Substitutions in a nanobody modelled against a DUF3081 domain-containing protein

The target was a DUF3081 domain-containing protein.

Target sequence: MKNEIDQRLVLDAYEKIHRHGEAKQGRHELDGIQAYTDHDGYTVFLEGHNVKMTLEFHNKYRLDYDSEREFDTFIRKLKQISKDYETPGLERK

Starting nanobody, numbered sequentially along the chain: EVQLVESGGGVVQPGGSLRLSCVASRIDISDYVMAWYRQTPGNQRDWLATILPLGTTLYADSVKGRFTVSRDNAKNTVYLQMNSLRPEDTALYYCRDMETGYWGQGTLVTVSS

Predicted complex (target, then binder):
Amino acid sequence: MKNEIDQRLVLDAYEKIHRHGEAKQGRHELDGIQAYTDHDGYTVFLEGHNVKMTLEFHNKYRLDYDSEREFDTFIRKLKQISKDYETPGLERK
Amino acid sequence: EVQLVESGGGVVQPGGSLRLSCVASRIDISDYVMAWYRQTPGNQRDWLATILPLGTTLYADSVKGRFTVSRDNAKNTVYLQMNSLRPEDTALYYCRDMETGYWGQGTLVTVSS
Repeated sequence: MKNEIDQRLVLDAYEKIHRHGEAKQGRHELDGIQAYTDHDGYTVFLEGHNVKMTLEFHNKYRLDYDSEREFDTFIRKLKQISKDYETPGLERK
Repeated sequence: EVQLVESGGGVVQPGGSLRLSCVASRIDISDYVMAWYRQTPGNQRDWLATILPLGTTLYADSVKGRFTVSRDNAKNTVYLQMNSLRPEDTALYYCRDMETGYWGQGTLVTVSS
């Protein structure tokens, strides 16, 4: 299935999880979503709610999920994180 | 078409520092994932560092703590600050726009032993 996910949402959520999430064992976790990279930093992963998203740059990505309900829950959580958390490095002052 | 022009390479002693620049045209780098790579003759280009649109930086283990990627959006320029340089850092250094895949022409860094 070609997906229609906005890559900007994915990147935004990744950066906010990385900045605001709890760091553990090479991953950051925020609101049930884990964010991490491979050892070369080329591929970005978001994982939670039985969904794994792999972002390979050049507008390519892969989704591993079992149900549309789990996918929808995952996307709603990413949108909520993007809305609720401040942009890294653009602190008020 | 995107153009990326690297500069700031040169010859430096081990333990020295250099700052590389990558000036972009026809894209606004603040909206793009930008990265630095390096290449030695006969080898693949190795990823070094990435800066994401909101300012998050990522580093390869081999350069973590020594190299810092940054940018100046007003100058449409990405930087790579390289400290504590070692002879194995000798390479041709490239800037890359990770979303379009375009490369710059490269700037040569030589760390003399």

Binding was never measured; all structures and outcomes below are computed predictions.

The first mutant combined T56L and L58N in CDR2, and its predicted affinity was far lower than that of the starting design, which remained the reference. Binder Thr56 had hydrogen-bonded to target Glu15 through both backbone and side chain and rested against Glu15 and His18, while binder Leu58 only grazed the target. Leucine cannot make threonine's side-chain hydrogen bond, but the mutant could not be placed reliably, and neither substitution could be singled out.

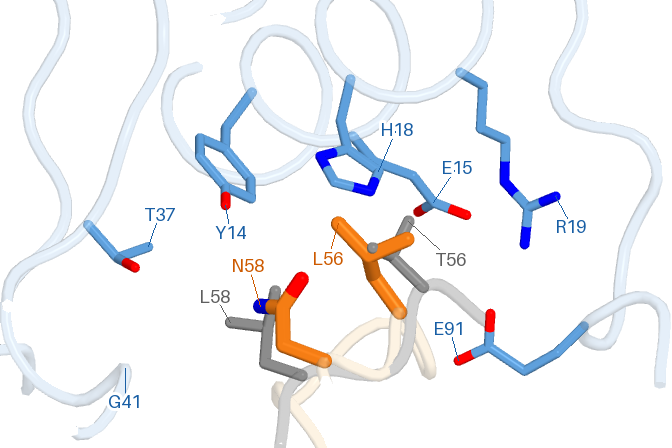
T56L and L58N, with old side chains in gray, new ones in orange and target residues, including Glu15, His18 and Thr37, in blue. These views use one predicted model apiece and draw its polar contacts as dashes; the discussion ignores those that don't recur across predictions.

The P53K and L54E mutant was expected to bind far less tightly than the reference. Binder Pro53 had made only glancing contact, whereas Leu54 lay against target Asp12, Glu15, Thr87 and Pro88. No dependable complex emerged. A glutamate beside acidic target residues may have been repelled, or losing the proline may have reshaped CDR2.

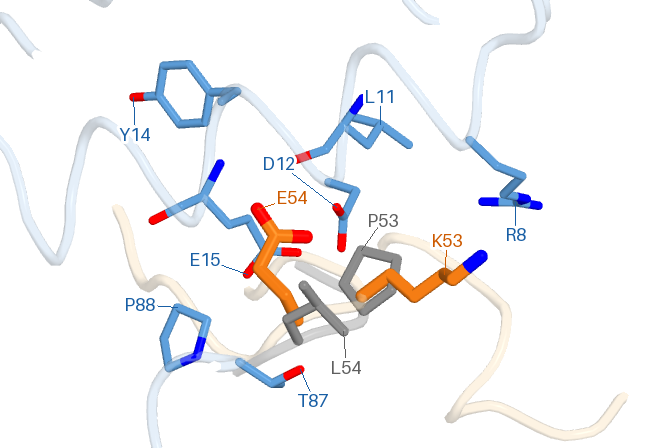
P53K and L54E, overlaid on the reference pose, near target Arg8, Asp12, Glu15, Thr87 and Pro88.

G101H, in CDR3, showed essentially unchanged binding in the prediction. Binder Gly101 had brushed target His58, and the histidine that replaced it found no lasting partner. The position appeared to lie at the rim of the interface, with room for a larger residue.

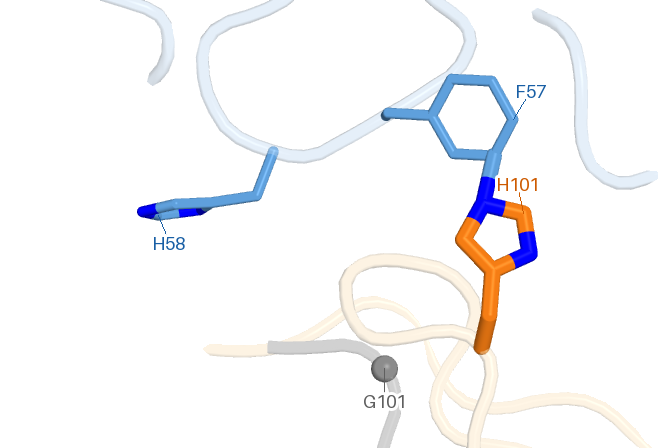
G101H beside target Phe57 and His58.

When L54A and L58V were made together, predicted binding fell sharply. The mutant had no well-defined position on the target. Alanine would remove most of the surface that binder Leu54 had laid against target Asp12, Glu15, Thr87 and Pro88. This seemed a likelier cause than trimming the binder's peripheral Leu58, although the two were not separated.

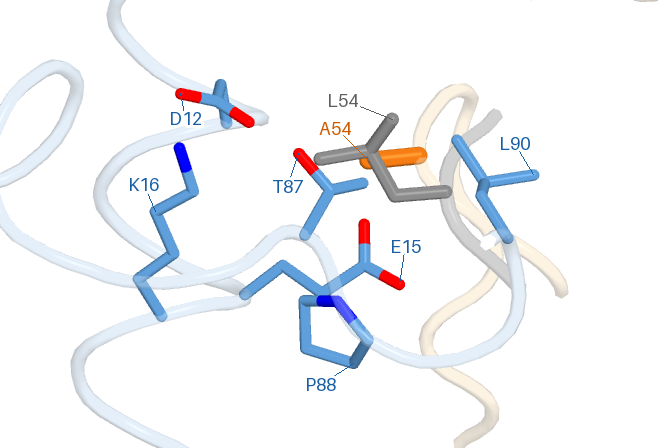
L54A among target Asp12, Glu15, Thr87 and Pro88.

The computed effect of L52F, in CDR2, on affinity was beneficial. Binder Leu52 had sat against Tyr14 and Glu15 on a target helix. Phenylalanine kept these contacts and also reached target Leu11 on the helix and Val44 on a strand, suggesting that the broad ring filled a nonpolar hollow more completely. The gain came even though binder Leu54 drew away from target Asp12, Thr87 and Pro88. The L52F mutant became the reference.

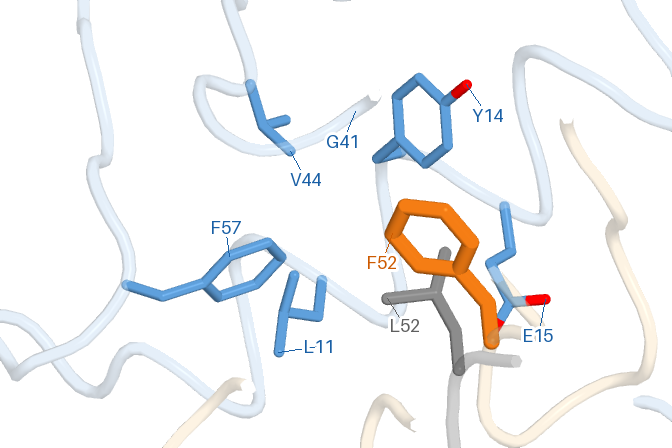
L52F with target Leu11, Tyr14, Glu15 and Val44.

The predicted affinity of the T56I mutant was close to that of the new reference. Isoleucine gave up the side-chain hydrogen bond to target Glu15, kept the backbone one, and lay against target Arg19 as well as Glu15 and His18. Elsewhere, binder Leu54 regained target Asp12 and Thr87, and binder Glu99 met target Phe57. The threonine hydroxyl thus seemed dispensable, or its loss was offset by the added packing. The substitution was not kept.

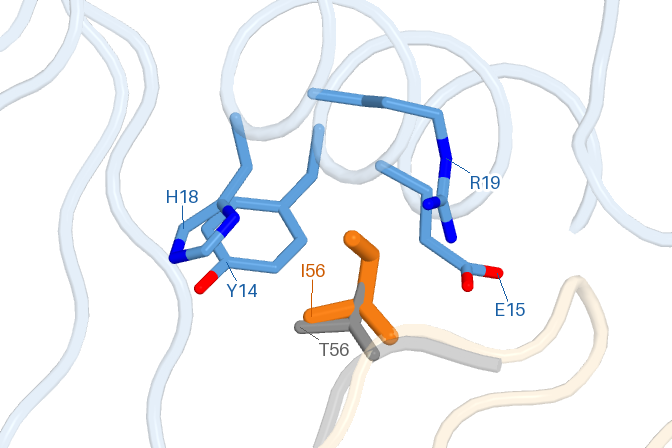
T56I beside target Glu15, His18 and Arg19.

A mutant carrying L54F and G101L was expected to bind less tightly than the reference. Binder Leu54, at this stage touching target Glu15 and Leu90, gave way to a ring lying against Glu15, Thr87 and Pro88. Binder Leu101 settled against target His58, and binder Leu58 against target Thr37. These added contacts did not explain the decline, and neither substitution was retained.

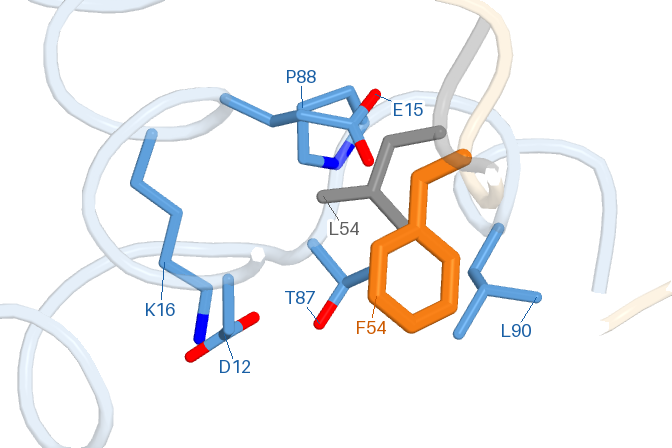
L54F with target Glu15, Thr87, Pro88 and Leu90.

The L54Y and E99T mutant showed about the same modelled binding as the reference. Binder Tyr54 hydrogen-bonded to target Asp12 and spread over Asp12, Glu15, Thr87 and Pro88. In CDR3, the salt bridge from Glu99 to target Arg8 was exchanged for packing between Thr99 and target Phe57. The changes may have been individually neutral or may have cancelled, and the reference was unchanged.

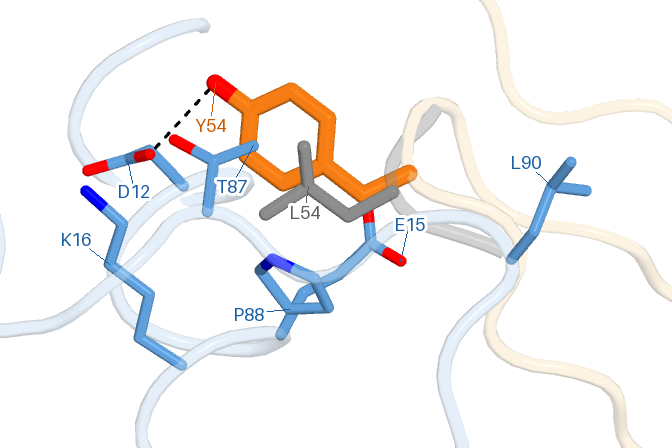
L54Y with target Asp12, Glu15, Thr87 and Pro88.

When M98L was introduced into CDR3, predicted binding stayed about level. Leucine leaned on the same target loop residues as methionine, Tyr42 and Phe57, so this aromatic patch appeared to accept either medium-sized nonpolar side chain. The binder kept Met98.

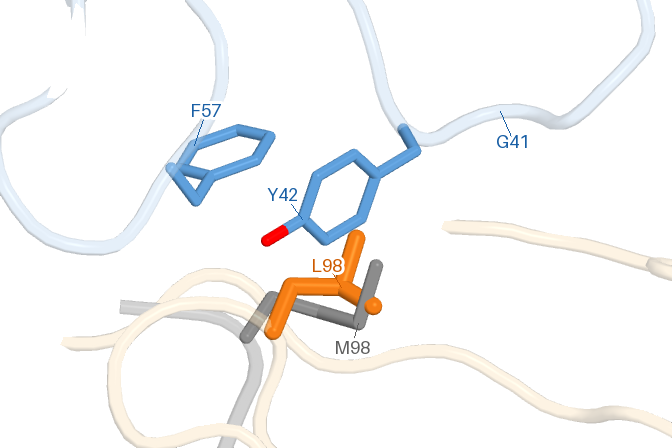
M98L beside target Gly41, Tyr42 and Phe57.

With L54I in place, the nanobody was predicted to bind far worse. Binder Leu54 had touched target Glu15 and Leu90 and made a backbone hydrogen bond to Glu15, but the mutant yielded no trustworthy arrangement. Isoleucine matches leucine in size and branches closer to the backbone, so shape was probably responsible, perhaps through strain on the CDR2 turn.

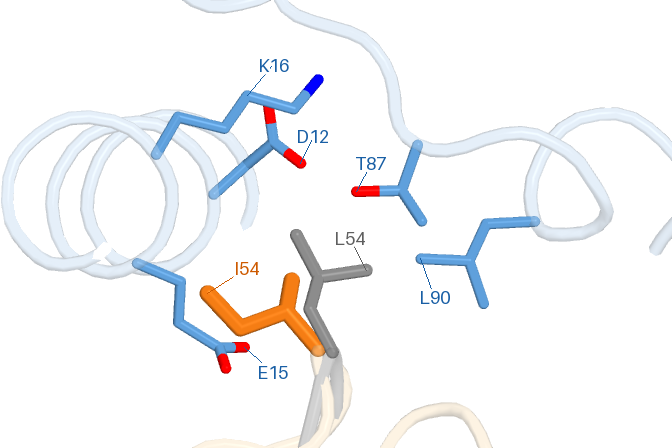
L54I, overlaid on the reference pose, near target Asp12, Glu15 and Leu90.

For the CDR3 pair E99D and T100N, predicted affinity was higher than that of the reference. The shorter Asp99 abandoned the salt bridge to target Arg8, hydrogen-bonded to target Gln7 and lay against Phe57. It also formed backbone hydrogen bonding with target His58, including a main-chain pairing. Binder Asn100, like the threonine before it, only skimmed His58, and binder Leu54 recovered contact with target Asp12. Closer seating of CDR3 on the target loop may explain the gain, though neither substitution was tested alone. Both joined L52F in the reference.

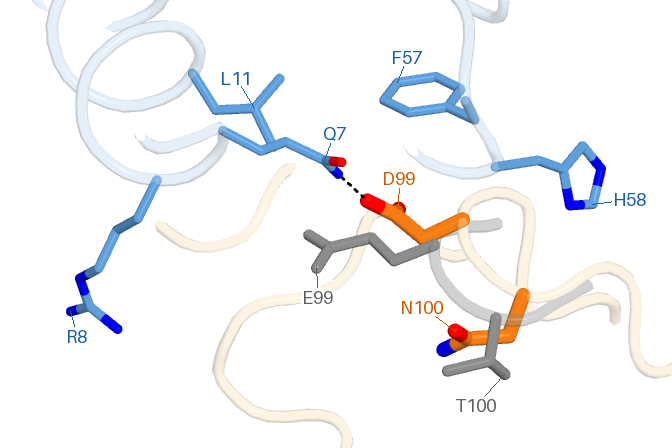
E99D and T100N with target Gln7, Arg8, Phe57 and His58.

The D31N and D99S mutant was expected to bind far less tightly than this reference. Asp31, in CDR1, had formed a salt bridge with target Arg8, whereas the neutral Asn31 lay against target Leu90. Binder Ser99 lost the aspartate's links to target Gln7, Phe57 and His58 and scarcely reached Arg8. The nanobody shifted, parting its Val33 from target Phe57, its Thr50 from target Asp40 and its Phe52 from target Val44. Removing both carboxylates probably loosened the anchors that oriented it, in unknown shares.

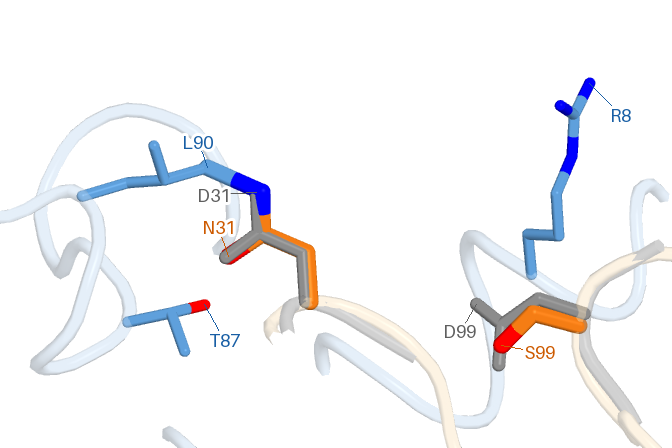
D31N and D99S near target Arg8, Thr87 and Leu90, with the reference binder overlaid on the mutant pose.

F52A combined with T56I showed greatly reduced binding in the prediction. No reliable complex was obtained. Since T56I alone had been neutral in an earlier reference, the likely cause was removal of the binder's Phe52 ring, which would vacate the space among target Leu11, Tyr14, Glu15 and Val44.

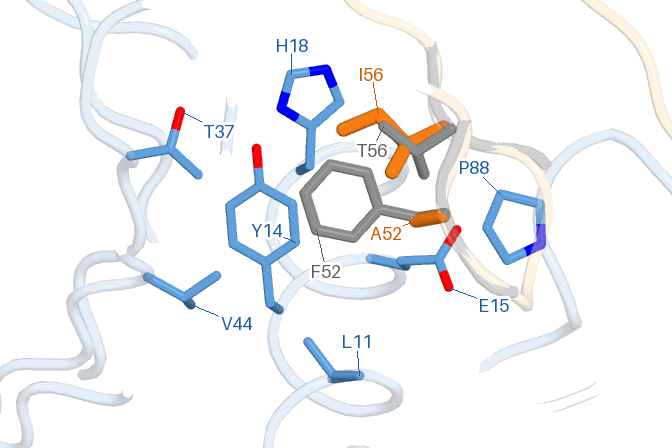
F52A and T56I, overlaid on the reference pose, with target Leu11, Tyr14, Glu15, His18 and Val44.

When T56N was made, computed binding barely moved. Asparagine preserved the backbone hydrogen bond to target Glu15 and bonded through its side chain to the Glu15 backbone and to target Arg19, but no longer rested on His18. Binder Asp31 gained a salt bridge to target Arg92, while binder Phe52 lost target Val44. Position 56 again seemed tolerant when its backbone bond survived, and threonine was retained.

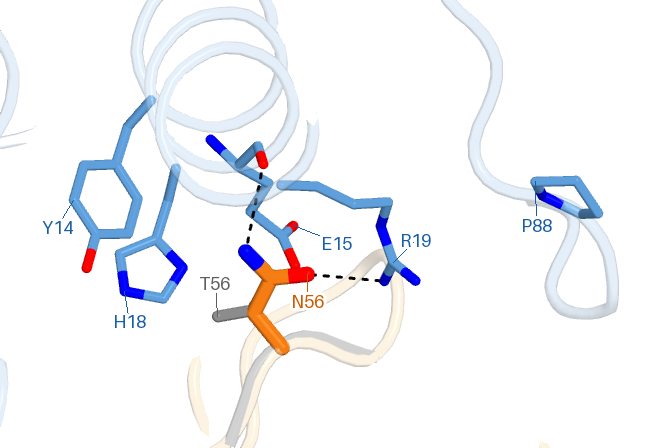
T56N beside target Glu15, His18 and Arg19.

The predicted effect of N100L on affinity was detrimental. Binder Asn100 had been only in light contact with target His58, and leucine made no persistent contact, so the interface offered little explanation. A nonpolar side chain may have suited this part of CDR3 poorly.

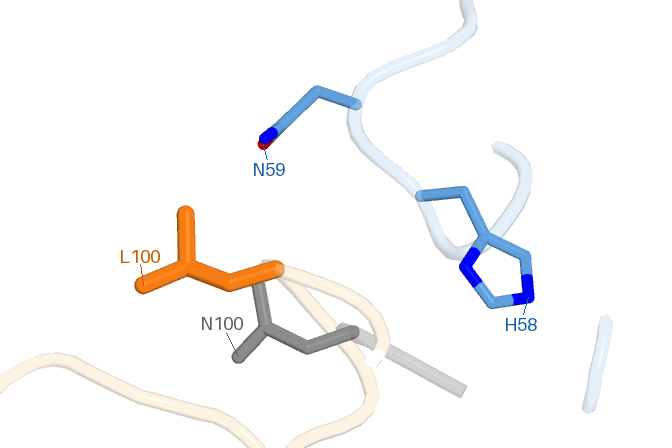
N100L near target His58 and Asn59.

With L58F and D99Y in place, the nanobody was modelled as binding worse. Binder Phe58 reached target His18, which the leucine had not. Binder Tyr99 still hydrogen-bonded to target Gln7 and the His58 backbone and also engaged Asn59, but both it and binder Val33 lost target Phe57. Uncovering that ring may have outweighed the new contacts, although either substitution could have contributed.

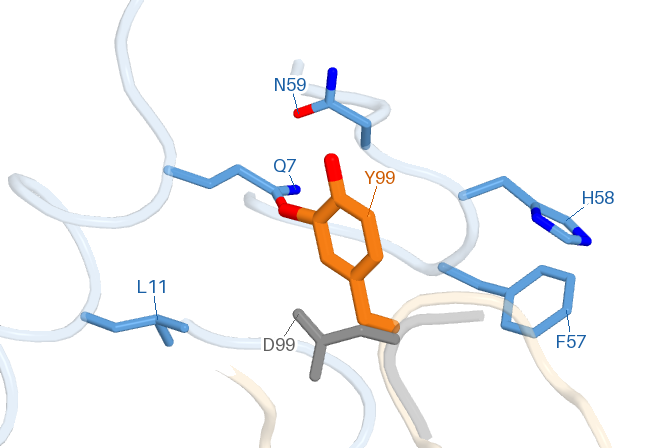
D99Y with target Gln7, Phe57, His58 and Asn59.

The computed affinity of the CDR1 mutant V33A was lower than that of the reference. Valine had bridged target Leu11 and Phe57, whereas alanine reached only Phe57. Binder Asp99 also lost part of its backbone hydrogen bonding with target His58, while binder Arg96 came against target Tyr42. Valine's methyl groups probably helped to fill the nonpolar space between the target's helix and loop.

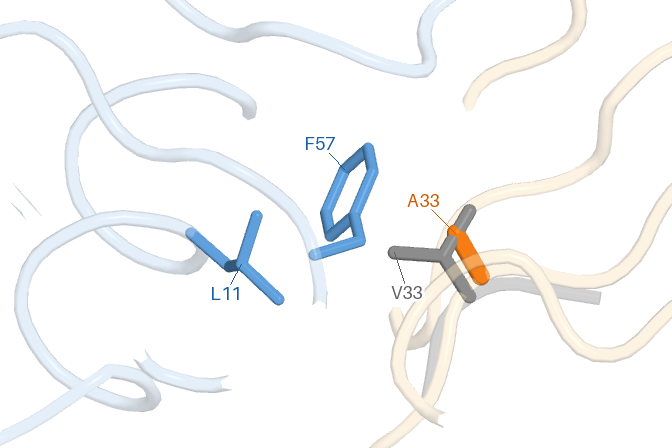
V33A with target Leu11 and Phe57.

The N100D mutant was expected to bind less tightly than the reference. Aspartate lacked even the asparagine's slight contact with target His58. In addition, binder Asp99 lost its hydrogen bond to target Gln7, and binder Phe52 slipped from target Val44. As the two side chains are nearly the same shape, a new negative charge next to Asp99 may have disturbed the loop.

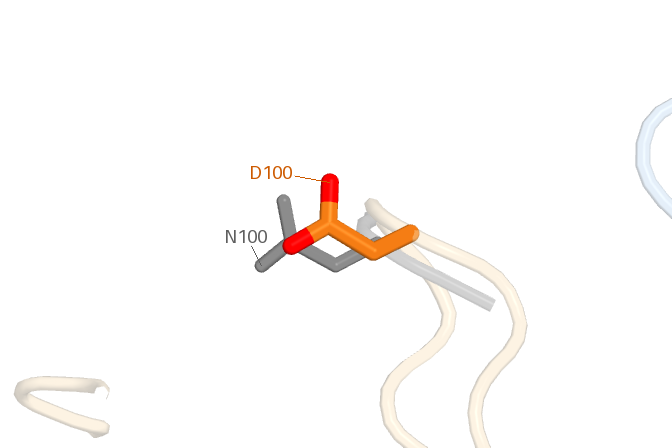
N100D, with the reference binder overlaid on the mutant pose and no target residue near enough to draw.

The D31K and T50L mutant showed much weaker predicted binding. Binder Lys31 reversed the charge that had paired with target Arg8 and found no stable partner. In CDR2, Leu50 could not repeat the threonine's hydrogen bond to the target Asp40 backbone and lay against target Phe57 instead. The nanobody moved: its framework Trp47 left target His39 and Asp40 for Tyr42 and Phe57, and its Val33 lost Phe57. Charge repulsion, the missing hydroxyl or both could have driven the shift.

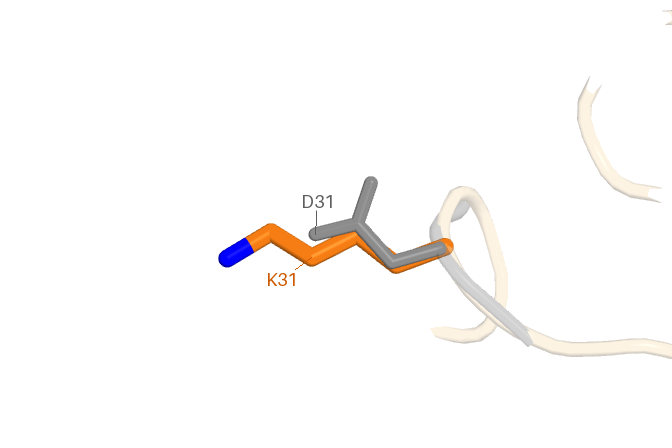
D31K, with the reference binder overlaid on the mutant pose and no target residue within drawing range.

The best design overall carried L52F, E99D and T100N. It was predicted to bind far better than the starting nanobody, with moderate confidence in the modelled interface.

Final sequence: EVQLVESGGGVVQPGGSLRLSCVASRIDISDYVMAWYRQTPGNQRDWLATIFPLGTTLYADSVKGRFTVSRDNAKNTVYLQMNSLRPEDTALYYCRDMDNGYWGQGTLVTVSS

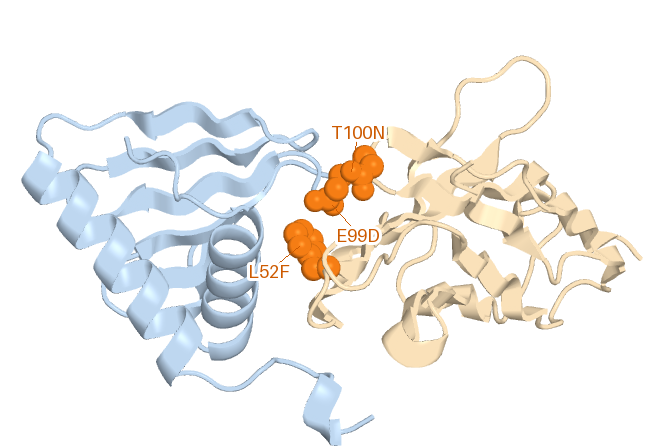
The whole final complex, with the target in pale blue, the binder in pale orange and the L52F, E99D and T100N side chains as orange spheres.

Taken together, the predictions favored a nonpolar center bordered by polar anchors. The best-supported central residues were a large aromatic at binder position 52, reaching target Leu11, Tyr14 and Val44, and valine rather than alanine at 33, spanning target Leu11 and Phe57. Methionine or leucine served at binder position 98, beside target Tyr42. The backbone of binder residues 54 to 56 held target Glu15, with leucine a sound choice at 54 and threonine, isoleucine or asparagine accepted at 56.

The favored anchors, whose side chains were varied only in pairs of substitutions, were binder Asp31 facing target Arg8, binder Thr50 bonding to the target Asp40 backbone, and binder Asp99 against target Gln7, Phe57 and His58. Binder Trp47 covered target His39 and Asp40 but was never varied. In the binder, the predictions disfavored shrinking positions 33 or 52, isoleucine at 54, and leucine or aspartate in place of Asn100. Less certainly, they argued against a small or acidic residue at 54 and against removing the polar anchors.